The target was the protein component of ribonuclease P from Candidatus Woesebacteria, part of the enzyme that trims precursor transfer RNAs. The site spanned neighboring beta strands, an adjoining acidic loop and the end of the C-terminal helix. The binder was a nanobody, and residues are numbered sequentially along each chain shown, without an antibody numbering scheme.

Target sequence: MLPHRYSLAQEREFARVKKEGKTLQSESFGASFIYEGENIPSRFGFIVSNKISKLAVERNRIKRAMKEGVRGMLEKVDFGFLAVFFAKPTATKRTGEEITNEVKEVITKII

Starting nanobody: EVQLVESGGGLVQPGGSLRLSCTTSTSISDFYLVGWYRQAPGKQRELVASIFSNGPTKYADSMKGRFTISRDNARNTVFLEMNNLTTEDTAVYYCNARRINSSGYLDDYWGQGTQVTVSS

Predicted structure:
Amino acid sequence: MLPHRYSLAQEREFARVKKEGKTLQSESFGASFIYEGENIPSRFGFIVSNKISKLAVERNRIKRAMKEGVRGMLEKVDFGFLAVFFAKPTATKRTGEEITNEVKEVITKII
Amino acid sequence: EVQLVESGGGLVQPGGSLRLSCTTSTSISDFYLVGWYRQAPGKQRELVASIFSNGPTKYADSMKGRFTISRDNARNTVFLEMNNLTTEDTAVYYCNARRINSSGYLDDYWGQGTQVTVSS
Repeated sequence: MLPHRYSLAQEREFARVKKEGKTLQSESFGASFIYEGENIPSRFGFIVSNKISKLAVERNRIKRAMKEGVRGMLEKVDFGFLAVFFAKPTATKRTGEEITNEVKEVITKII
Repeated sequence: EVQLVESGGGLVQPGGSLRLSCTTSTSISDFYLVGWYRQAPGKQRELVASIFSNGPTKYADSMKGRFTISRDNARNTVFLEMNNLTTEDTAVYYCNARRINSSGYLDDYWGQGTQVTVSS
């Protein structure tokens, strides 16, 4: 479980990352990110819109899988990153493990 | 097509200093992350230092205080200043540059490497 202190909570932060960040694409999601320097704790946001799936259980499955990928990489990204992961429709066709591994791979590309 | 050319390696005595340079064949501002990695014989390649296009830097813990990364956008060059070198710093040093292409995928480029040897 990704500790809550790593969560983006404010709409302005989501908007800032989307507007000012760099965006990498993956099969199941896109990831927008900013590196702000090593003195700032990282925070991560996860967006799975209703357009991805009308089923809340499916959206939560995808969101949890993305969070698990970040949690598994916290040793490498606990400081400096402001990042938002936003799911694609293709995520509904992927297992949680596949999505989790995709997140880990994307994280290696941004550090 | 994109080329990274390292220079500044060589033989230096313990306690000495070297400055490595990496020049990109395209605008360095196209890369969101540029940095230096090193690989000693029999070891895995490891991060030394990196600098993001918006300015912040990262250093491996063992390099803090001794190594400094900087960039000169006008000359398309990134530098690594290495001070107080020890024999444990002997390795091939590689420049790395990362760009996100128009489709949103990573283009990852590496130089050929420059040898740094710290020996009496």

Every structure here was predicted, and every outcome came from comparing computed interfaces, so nothing was measured. Each variant was built on the current lead, the best design up to that point, and judged against it.

## Variant 1: positions 56 and 108

The opening swaps were p.Pro56Lys + p.Asp108Glu. In CDR2, Pro56 packed on the target's Tyr35 and Glu36, while Asp108 in CDR3 had no steady contact.

This variant ranked higher and became the current lead, carrying both swaps forward. Lys56 kept proline's partners, Glu108 stayed uninvolved, and the binder's Thr57 backbone gained a hydrogen bond to target Tyr35. A more flexible backbone or a positive charge near the acidic loop may have helped, though neither swap was tested alone.

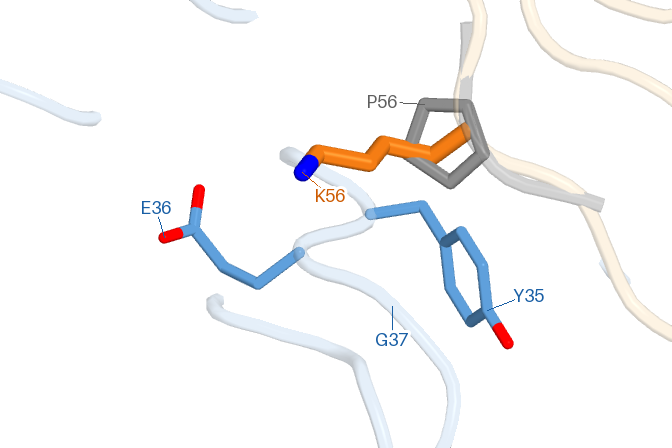
The p.Pro56Lys swap beside target Tyr35, Glu36 and Gly37, with the old side chain gray, the new one orange and target residues blue. Only one of the repeated predictions is pictured each time, with dashes for its possible hydrogen bonds; the text goes by what most predictions agree on, which may be fewer bonds.

## Variant 2: positions 54 and 100

Next came p.Asn54Glu + p.Ile100Val. Asn54 in CDR2 hydrogen-bonded to the backbone of target Tyr35, and Ile100 in CDR3 lay against target Thr23, Leu24 and Phe33.

The pair ranked far lower. Glu54 found no steady partner, and Val100 reached only Leu24. Glutamate lacks asparagine's side-chain hydrogen bond donor and valine is a carbon short of isoleucine, so either loss could have mattered.

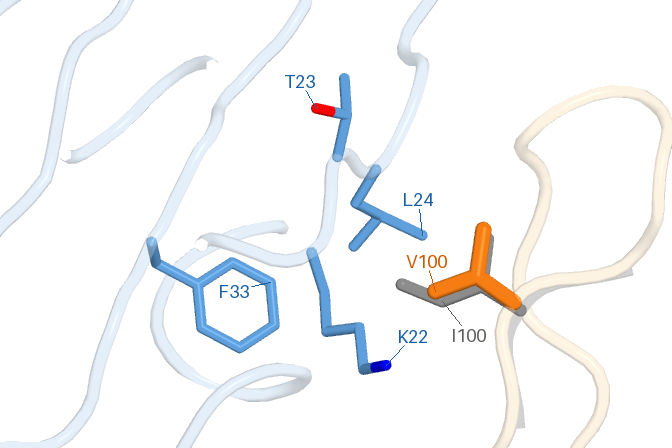
The p.Ile100Val swap with target Lys22, Thr23, Leu24 and Phe33.

## Variant 3: positions 52 and 103

In p.Phe52Asp + p.Ser103Asn, the CDR2 residue Phe52 had rested on target Tyr35 and Phe81. Ser103 in CDR3 only grazed target Gln25.

The design ranked far lower, and its placement on the target became uncertain. The likelier culprit was trading a ring for a small, charged group on an aromatic patch, although the swaps were not separated.

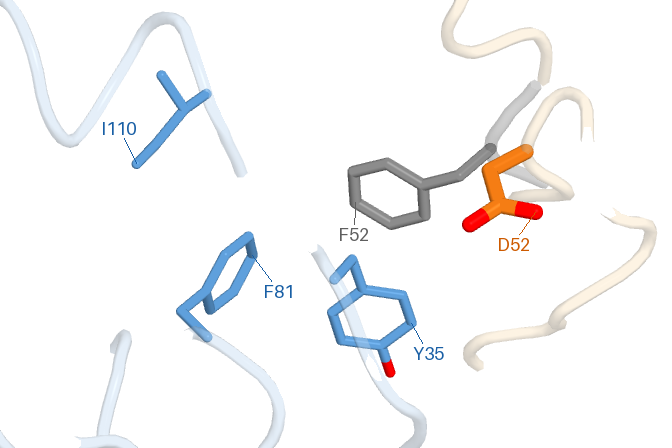
The p.Phe52Asp swap near target Tyr35, Phe81 and Ile110.

## Variant 4: positions 56 and 98

This variant combined p.Lys56Gly + p.Arg98Lys. Lys56 lay along target Tyr35 and Glu36, while Arg98 in CDR3 hydrogen-bonded to the backbone of target Thr108 and Lys109.

It ranked lower. Gly56 hardly reached Tyr35, and Lys98 bonded only to Lys109. Elsewhere in the binder, Tyr32 shifted its hydrogen bond from the backbone of target Lys109 to that of Ile110, Leu33 settled against target Ile111, and Tyr59 lost its backbone bond to target Glu38. Both swaps removed contacts, so both may have contributed.

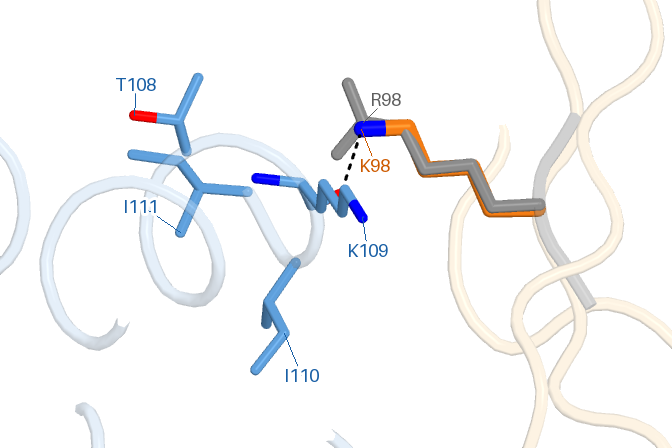
The p.Arg98Lys swap beside target Thr108, Lys109, Ile110 and Ile111.

## Variant 5: positions 103 and 106

Both swaps in p.Ser103Val + p.Leu106Ile fell in CDR3. Ser103 brushed target Gln25, and Leu106 packed on target Lys109.

The result ranked lower than the current lead. Val103 remained peripheral, and Ile106 added target Leu24 to its Lys109 contact, but the binder's Ile100 lost touch with target Phe33. The new residues both branch close to the backbone, which may have nudged the loop out of place.

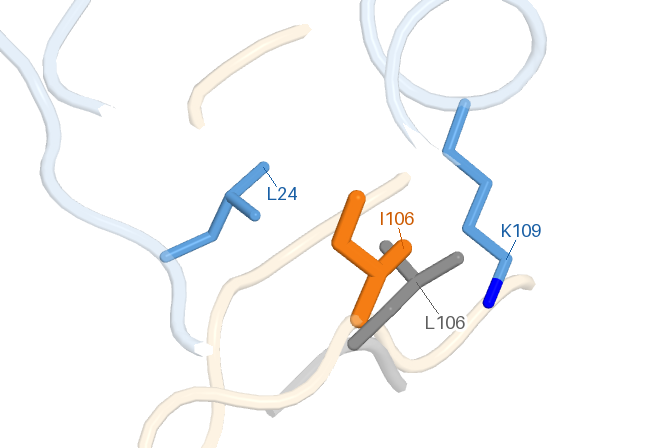
The p.Leu106Ile swap with target Leu24 and Lys109.

## Variant 6: position 56

The single swap p.Lys56Leu removed the charge from a side chain lying against target Tyr35 and Glu36.

The ranking was essentially unchanged, and the current lead stayed. Leu56 kept both partners, although the binder's Lys58 stopped packing on Tyr35. This suggested that a positive charge was dispensable here and that a hydrocarbon side chain could serve about as well.

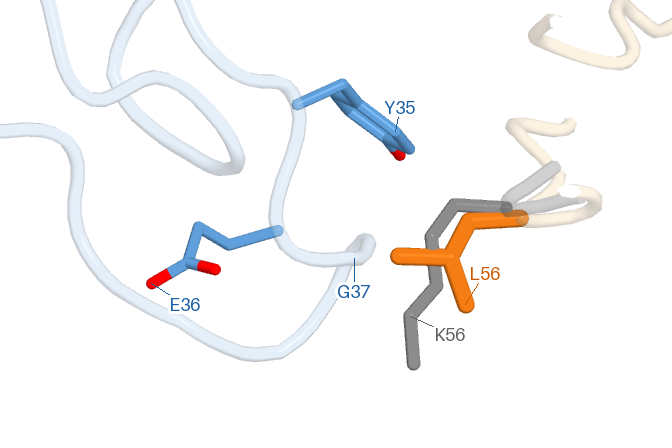
The p.Lys56Leu swap beside target Tyr35, Glu36 and Gly37.

## Variant 7: positions 100 and 106

With p.Ile100Lys + p.Leu106Val, two nonpolar CDR3 residues changed. Ile100 sat on target Thr23, Leu24 and Phe33, and Leu106 on target Lys109.

This combination ranked far lower and yielded no reliable binding geometry. Lysine probably suited the greasy patch poorly, and the shorter valine may have added to the cost.

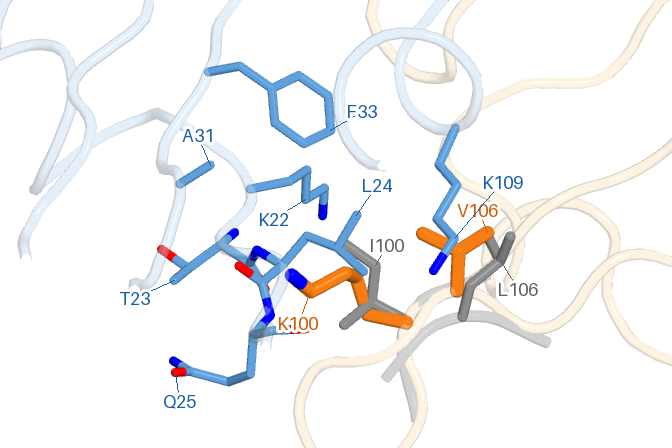
The swaps p.Ile100Lys + p.Leu106Val laid onto the earlier design's pose, with target residues including Leu24, Phe33 and Lys109.

## Variant 8: position 98

Here p.Arg98Lys was made alone, at the residue that bonded to the backbone of target Thr108 and Lys109.

The variant ranked lower. Lys98 held only Lys109, and the binder's Thr57 lost its backbone bond to target Tyr35. Charge was conserved, so the likely difference was arginine's broad guanidinium group, which can bridge neighboring carbonyls at a helix end.

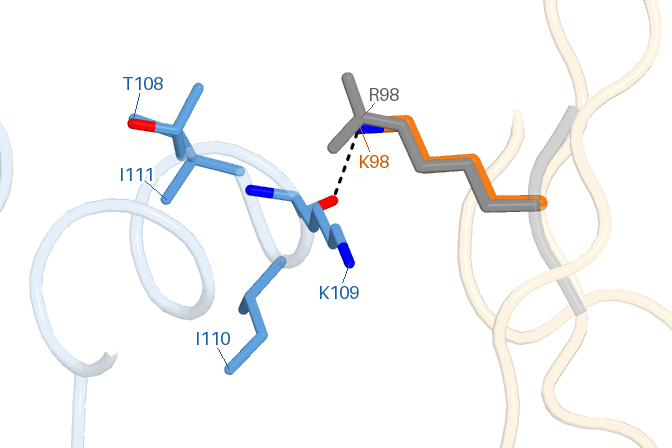
The p.Arg98Lys swap with target residues Thr108 through Ile111.

## Variant 9: position 100

Another single swap, p.Ile100Lys, replaced the side chain covering target Thr23, Leu24 and Phe33.

On its own it ranked far lower, with no dependable placement of the nanobody. Lysine here was therefore enough to upset the predicted complex without any change at position 106. Burying a charge against leucine and phenylalanine, close to the target's own Lys22, was the probable cause.

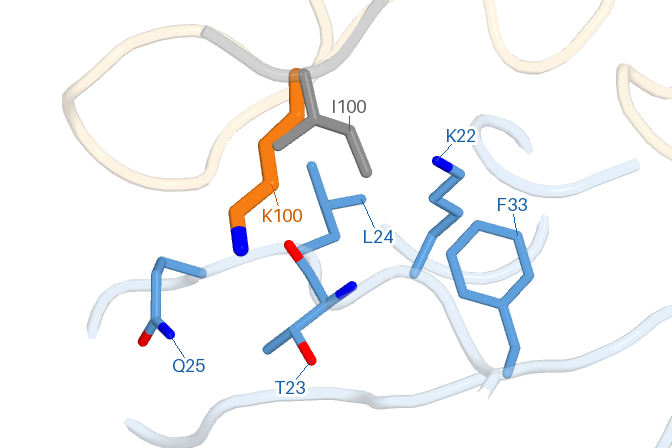
The p.Ile100Lys swap laid onto the earlier design's pose, with target Lys22 through Gln25 and Phe33.

## Variant 10: position 33

The swap p.Leu33Arg changed a CDR1 residue that made only glancing contact with target Ile110 and Ile111.

It ranked higher and became the current lead, with Arg33 joining Lys56 and Glu108. Arg33 packed on Ile111 and hydrogen-bonded to its backbone, while the binder's Arg98 gained packing on target Lys109. Arginine's length and hydrogen bond donors apparently let it reach oxygen atoms at the end of the target chain that leucine could not use.

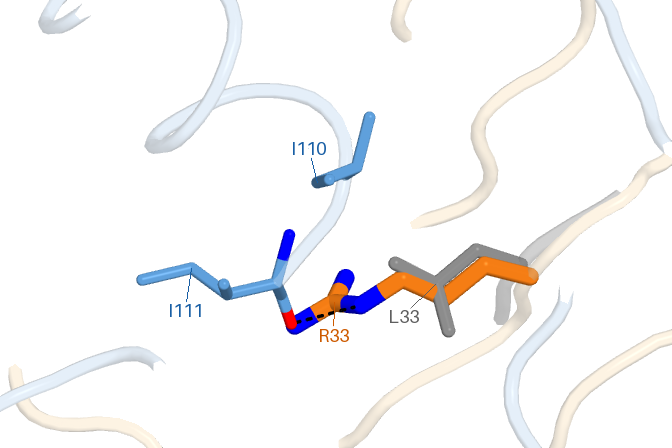
The p.Leu33Arg swap beside target Ile110 and Ile111.

## Variant 11: positions 100 and 106

The next pair was p.Ile100Arg + p.Leu106Met. In the current lead, Ile100 touched target Lys22, Thr23, Leu24 and Phe33, and Leu106 touched target Lys109.

The variant ranked far lower, and its docking was too uncertain to read contacts from. This fitted the idea that the patch under position 100 disfavors a positive charge, though methionine's share remained unknown.

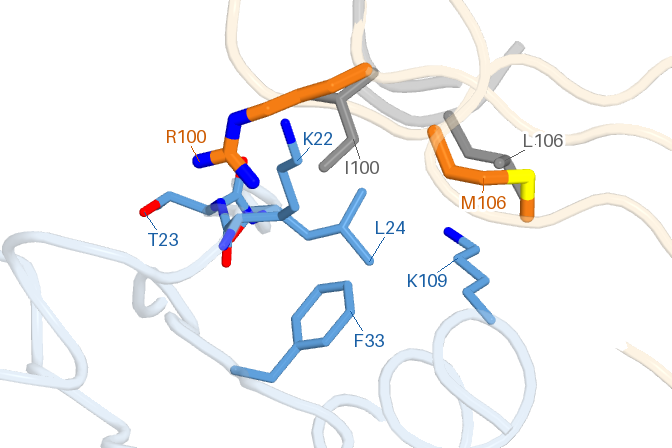
The swaps p.Ile100Arg + p.Leu106Met laid onto the earlier design's pose, with target residues including Lys22, Leu24, Phe33 and Lys109.

## Variant 12: positions 98 and 105

In p.Arg98Lys + p.Tyr105Thr, both swaps lay in CDR3. Arg98 bonded to the backbone of target Thr108 and Lys109 and packed on the latter, while Tyr105 leaned on target Gln25.

Together they ranked lower. Lys98 kept only the Lys109 bond, and Thr105 merely skimmed target Leu24. The binder's Tyr32 again moved its bond from target Lys109 to Ile110, and Arg33 stopped packing on target Ile111. A looser fit at the helix end seemed likely, with the cost of losing the tyrosine ring unresolved.

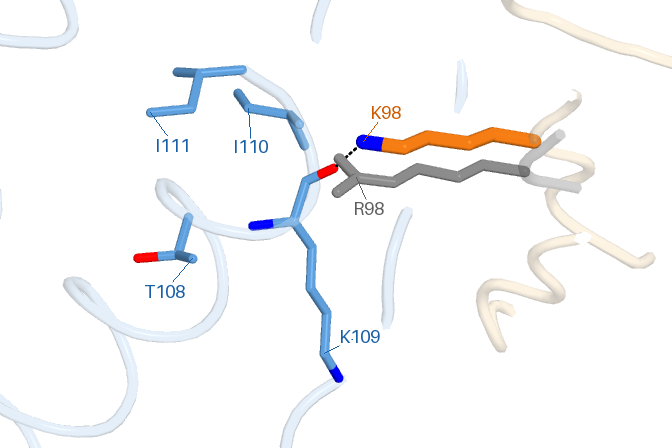
The p.Arg98Lys swap near target Thr108, Lys109, Ile110 and Ile111.

## Variant 13: position 98

The swap p.Arg98Lys was then tried alone with Arg33 present. As before, Arg98 engaged target Thr108 and Lys109.

Once more, lysine ranked lower. It retained the backbone bond to Lys109 but gave up both the packing and the Thr108 bond. The added arginine in CDR1 evidently did not make up for that loss.

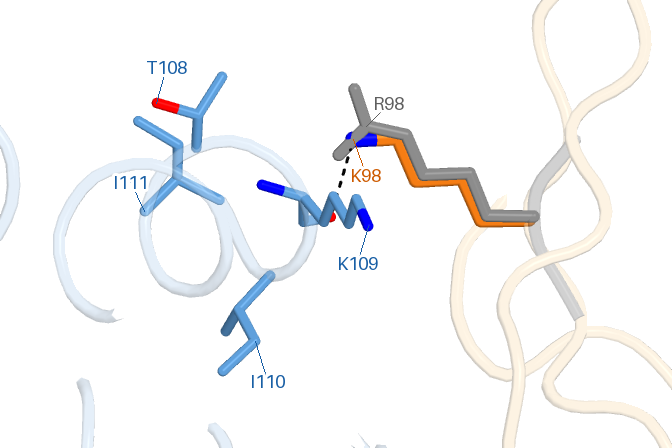
The p.Arg98Lys swap alongside target Thr108 through Ile111.

## Variant 14: positions 50 and 104

This design carried p.Ser50Asn + p.Gly104Tyr. Ser50 in CDR2 scarcely met target Ile111, and Gly104 in CDR3 formed a backbone-to-backbone hydrogen bond with target Gln25.

It ranked lower. Asn50 stayed marginal, while Tyr104 kept the bond and added packing on target Thr23 and Gln25. However, the binder's Tyr105 no longer packed on Gln25, nor Arg98 on target Lys109. The new ring may have gained its contacts at its neighbors' expense, though an effect of Asn50 could not be excluded.

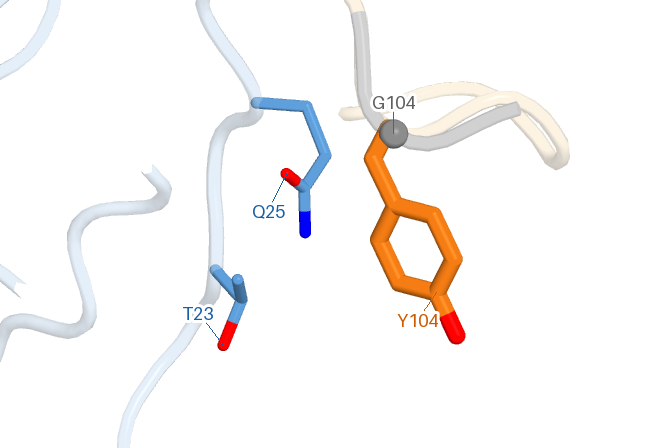
The p.Gly104Tyr swap with target Thr23 and Gln25.

## Variant 15: positions 56 and 105

The swaps p.Lys56Ile + p.Tyr105Thr touched different loops. Lys56 ran along target Tyr35, Glu36 and Gly37, and Tyr105 rested on target Gln25.

This pairing ranked far lower. Ile56 lost Gly37, Thr105 only brushed target Leu24, and the binder's Thr57 and Tyr59 lost their backbone bonds to target Tyr35 and Glu38. Since leucine had been tolerated at position 56, isoleucine's branching near the backbone may have disturbed CDR2, compounding the loss of Tyr105.

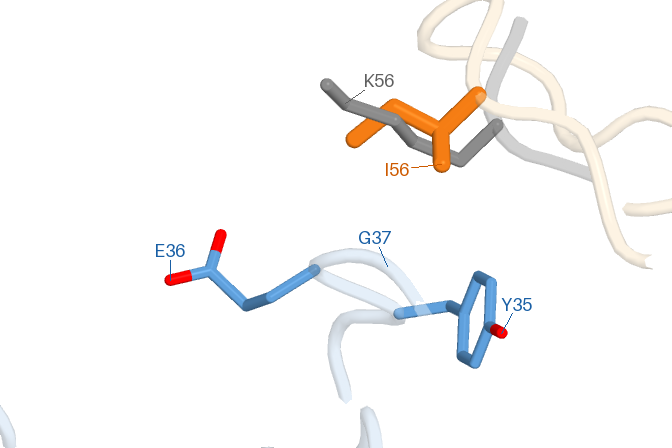
The p.Lys56Ile swap beside target Tyr35, Glu36 and Gly37.

## Variant 16: positions 32 and 100

In p.Tyr32Asn + p.Ile100Leu, the CDR1 residue Tyr32 had packed on target Lys22 and Phe33 and bonded to the backbone of target Lys109. Ile100 shared Lys22 and Phe33 and also covered Thr23 and Leu24.

The design ranked far lower, leaving the nanobody without a trustworthy position. Both swaps altered the same patch, so the missing ring, leucine's different shape or both could have been responsible.

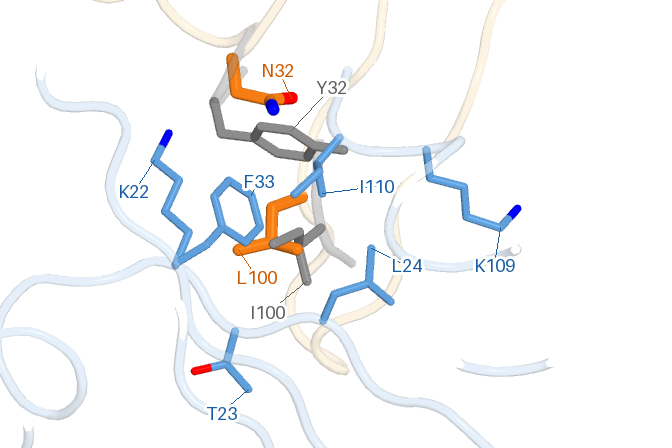
The swaps p.Tyr32Asn + p.Ile100Leu with target residues including Lys22, Leu24, Phe33 and Lys109.

## Variant 17: positions 59 and 104

The pair p.Tyr59Ala + p.Gly104Thr changed residues that bonded through their backbones, Tyr59 in CDR2 to target Glu38 and Gly104 to target Gln25.

The variant ranked far lower. Yet both bonds survived and Thr104 added packing on Gln25, so the contacts did not explain the drop. Glycine's flexibility or tyrosine's support of the nanobody fold may have mattered.

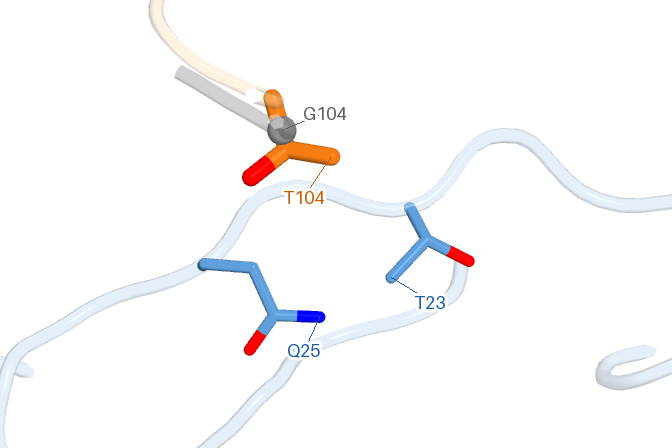
The p.Gly104Thr swap with target Thr23 and Gln25.

## The best design and what the predictions favor

The best design overall was variant 10, carrying p.Leu33Arg + p.Pro56Lys + p.Asp108Glu. It ranked higher than the start and had a confidently predicted interface, though real binding remained untested.

Final nanobody: EVQLVESGGGLVQPGGSLRLSCTTSTSISDFYRVGWYRQAPGKQRELVASIFSNGKTKYADSMKGRFTISRDNARNTVFLEMNNLTTEDTAVYYCNARRINSSGYLDEYWGQGTQVTVSS

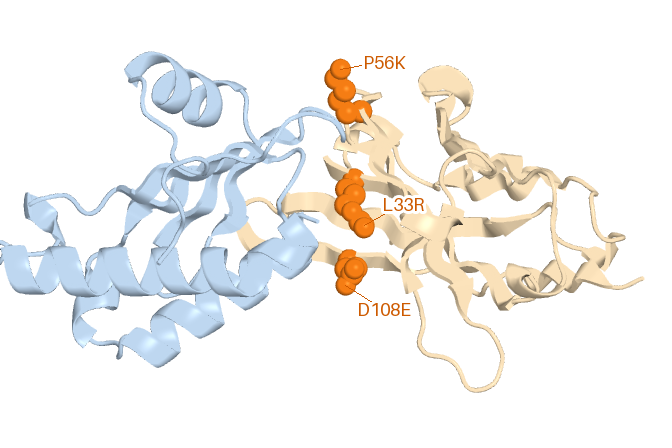
The whole final complex, with the target pale blue, the binder pale orange and side chains that differ from the start as orange spheres.

At the target's C-terminal end, the predictions favor long hydrogen bond donors: binder Arg98 for the backbone of Thr108 and Lys109, and Arg33 for Ile111. Lysine was a poorer substitute at position 98.

Over the target's Leu24 and Phe33 patch, they favor binder Ile100 with Tyr32 beside it, and disfavor a positive charge at position 100. Along target Tyr35 and Phe81, they favor keeping aromatic Phe52, the donor Asn54, and lysine or leucine at position 56. Near target Gln25 and Lys109, they favor keeping Gly104, Tyr105 and Leu106.

Apart from positions 33, 56, 98 and 100, these preferences rest on paired swaps and are less certain. Overall, the predictions argue against putting charge on the nonpolar patches, shrinking the interface's aromatic rings, or adding bulk to CDR3 that displaces existing contacts.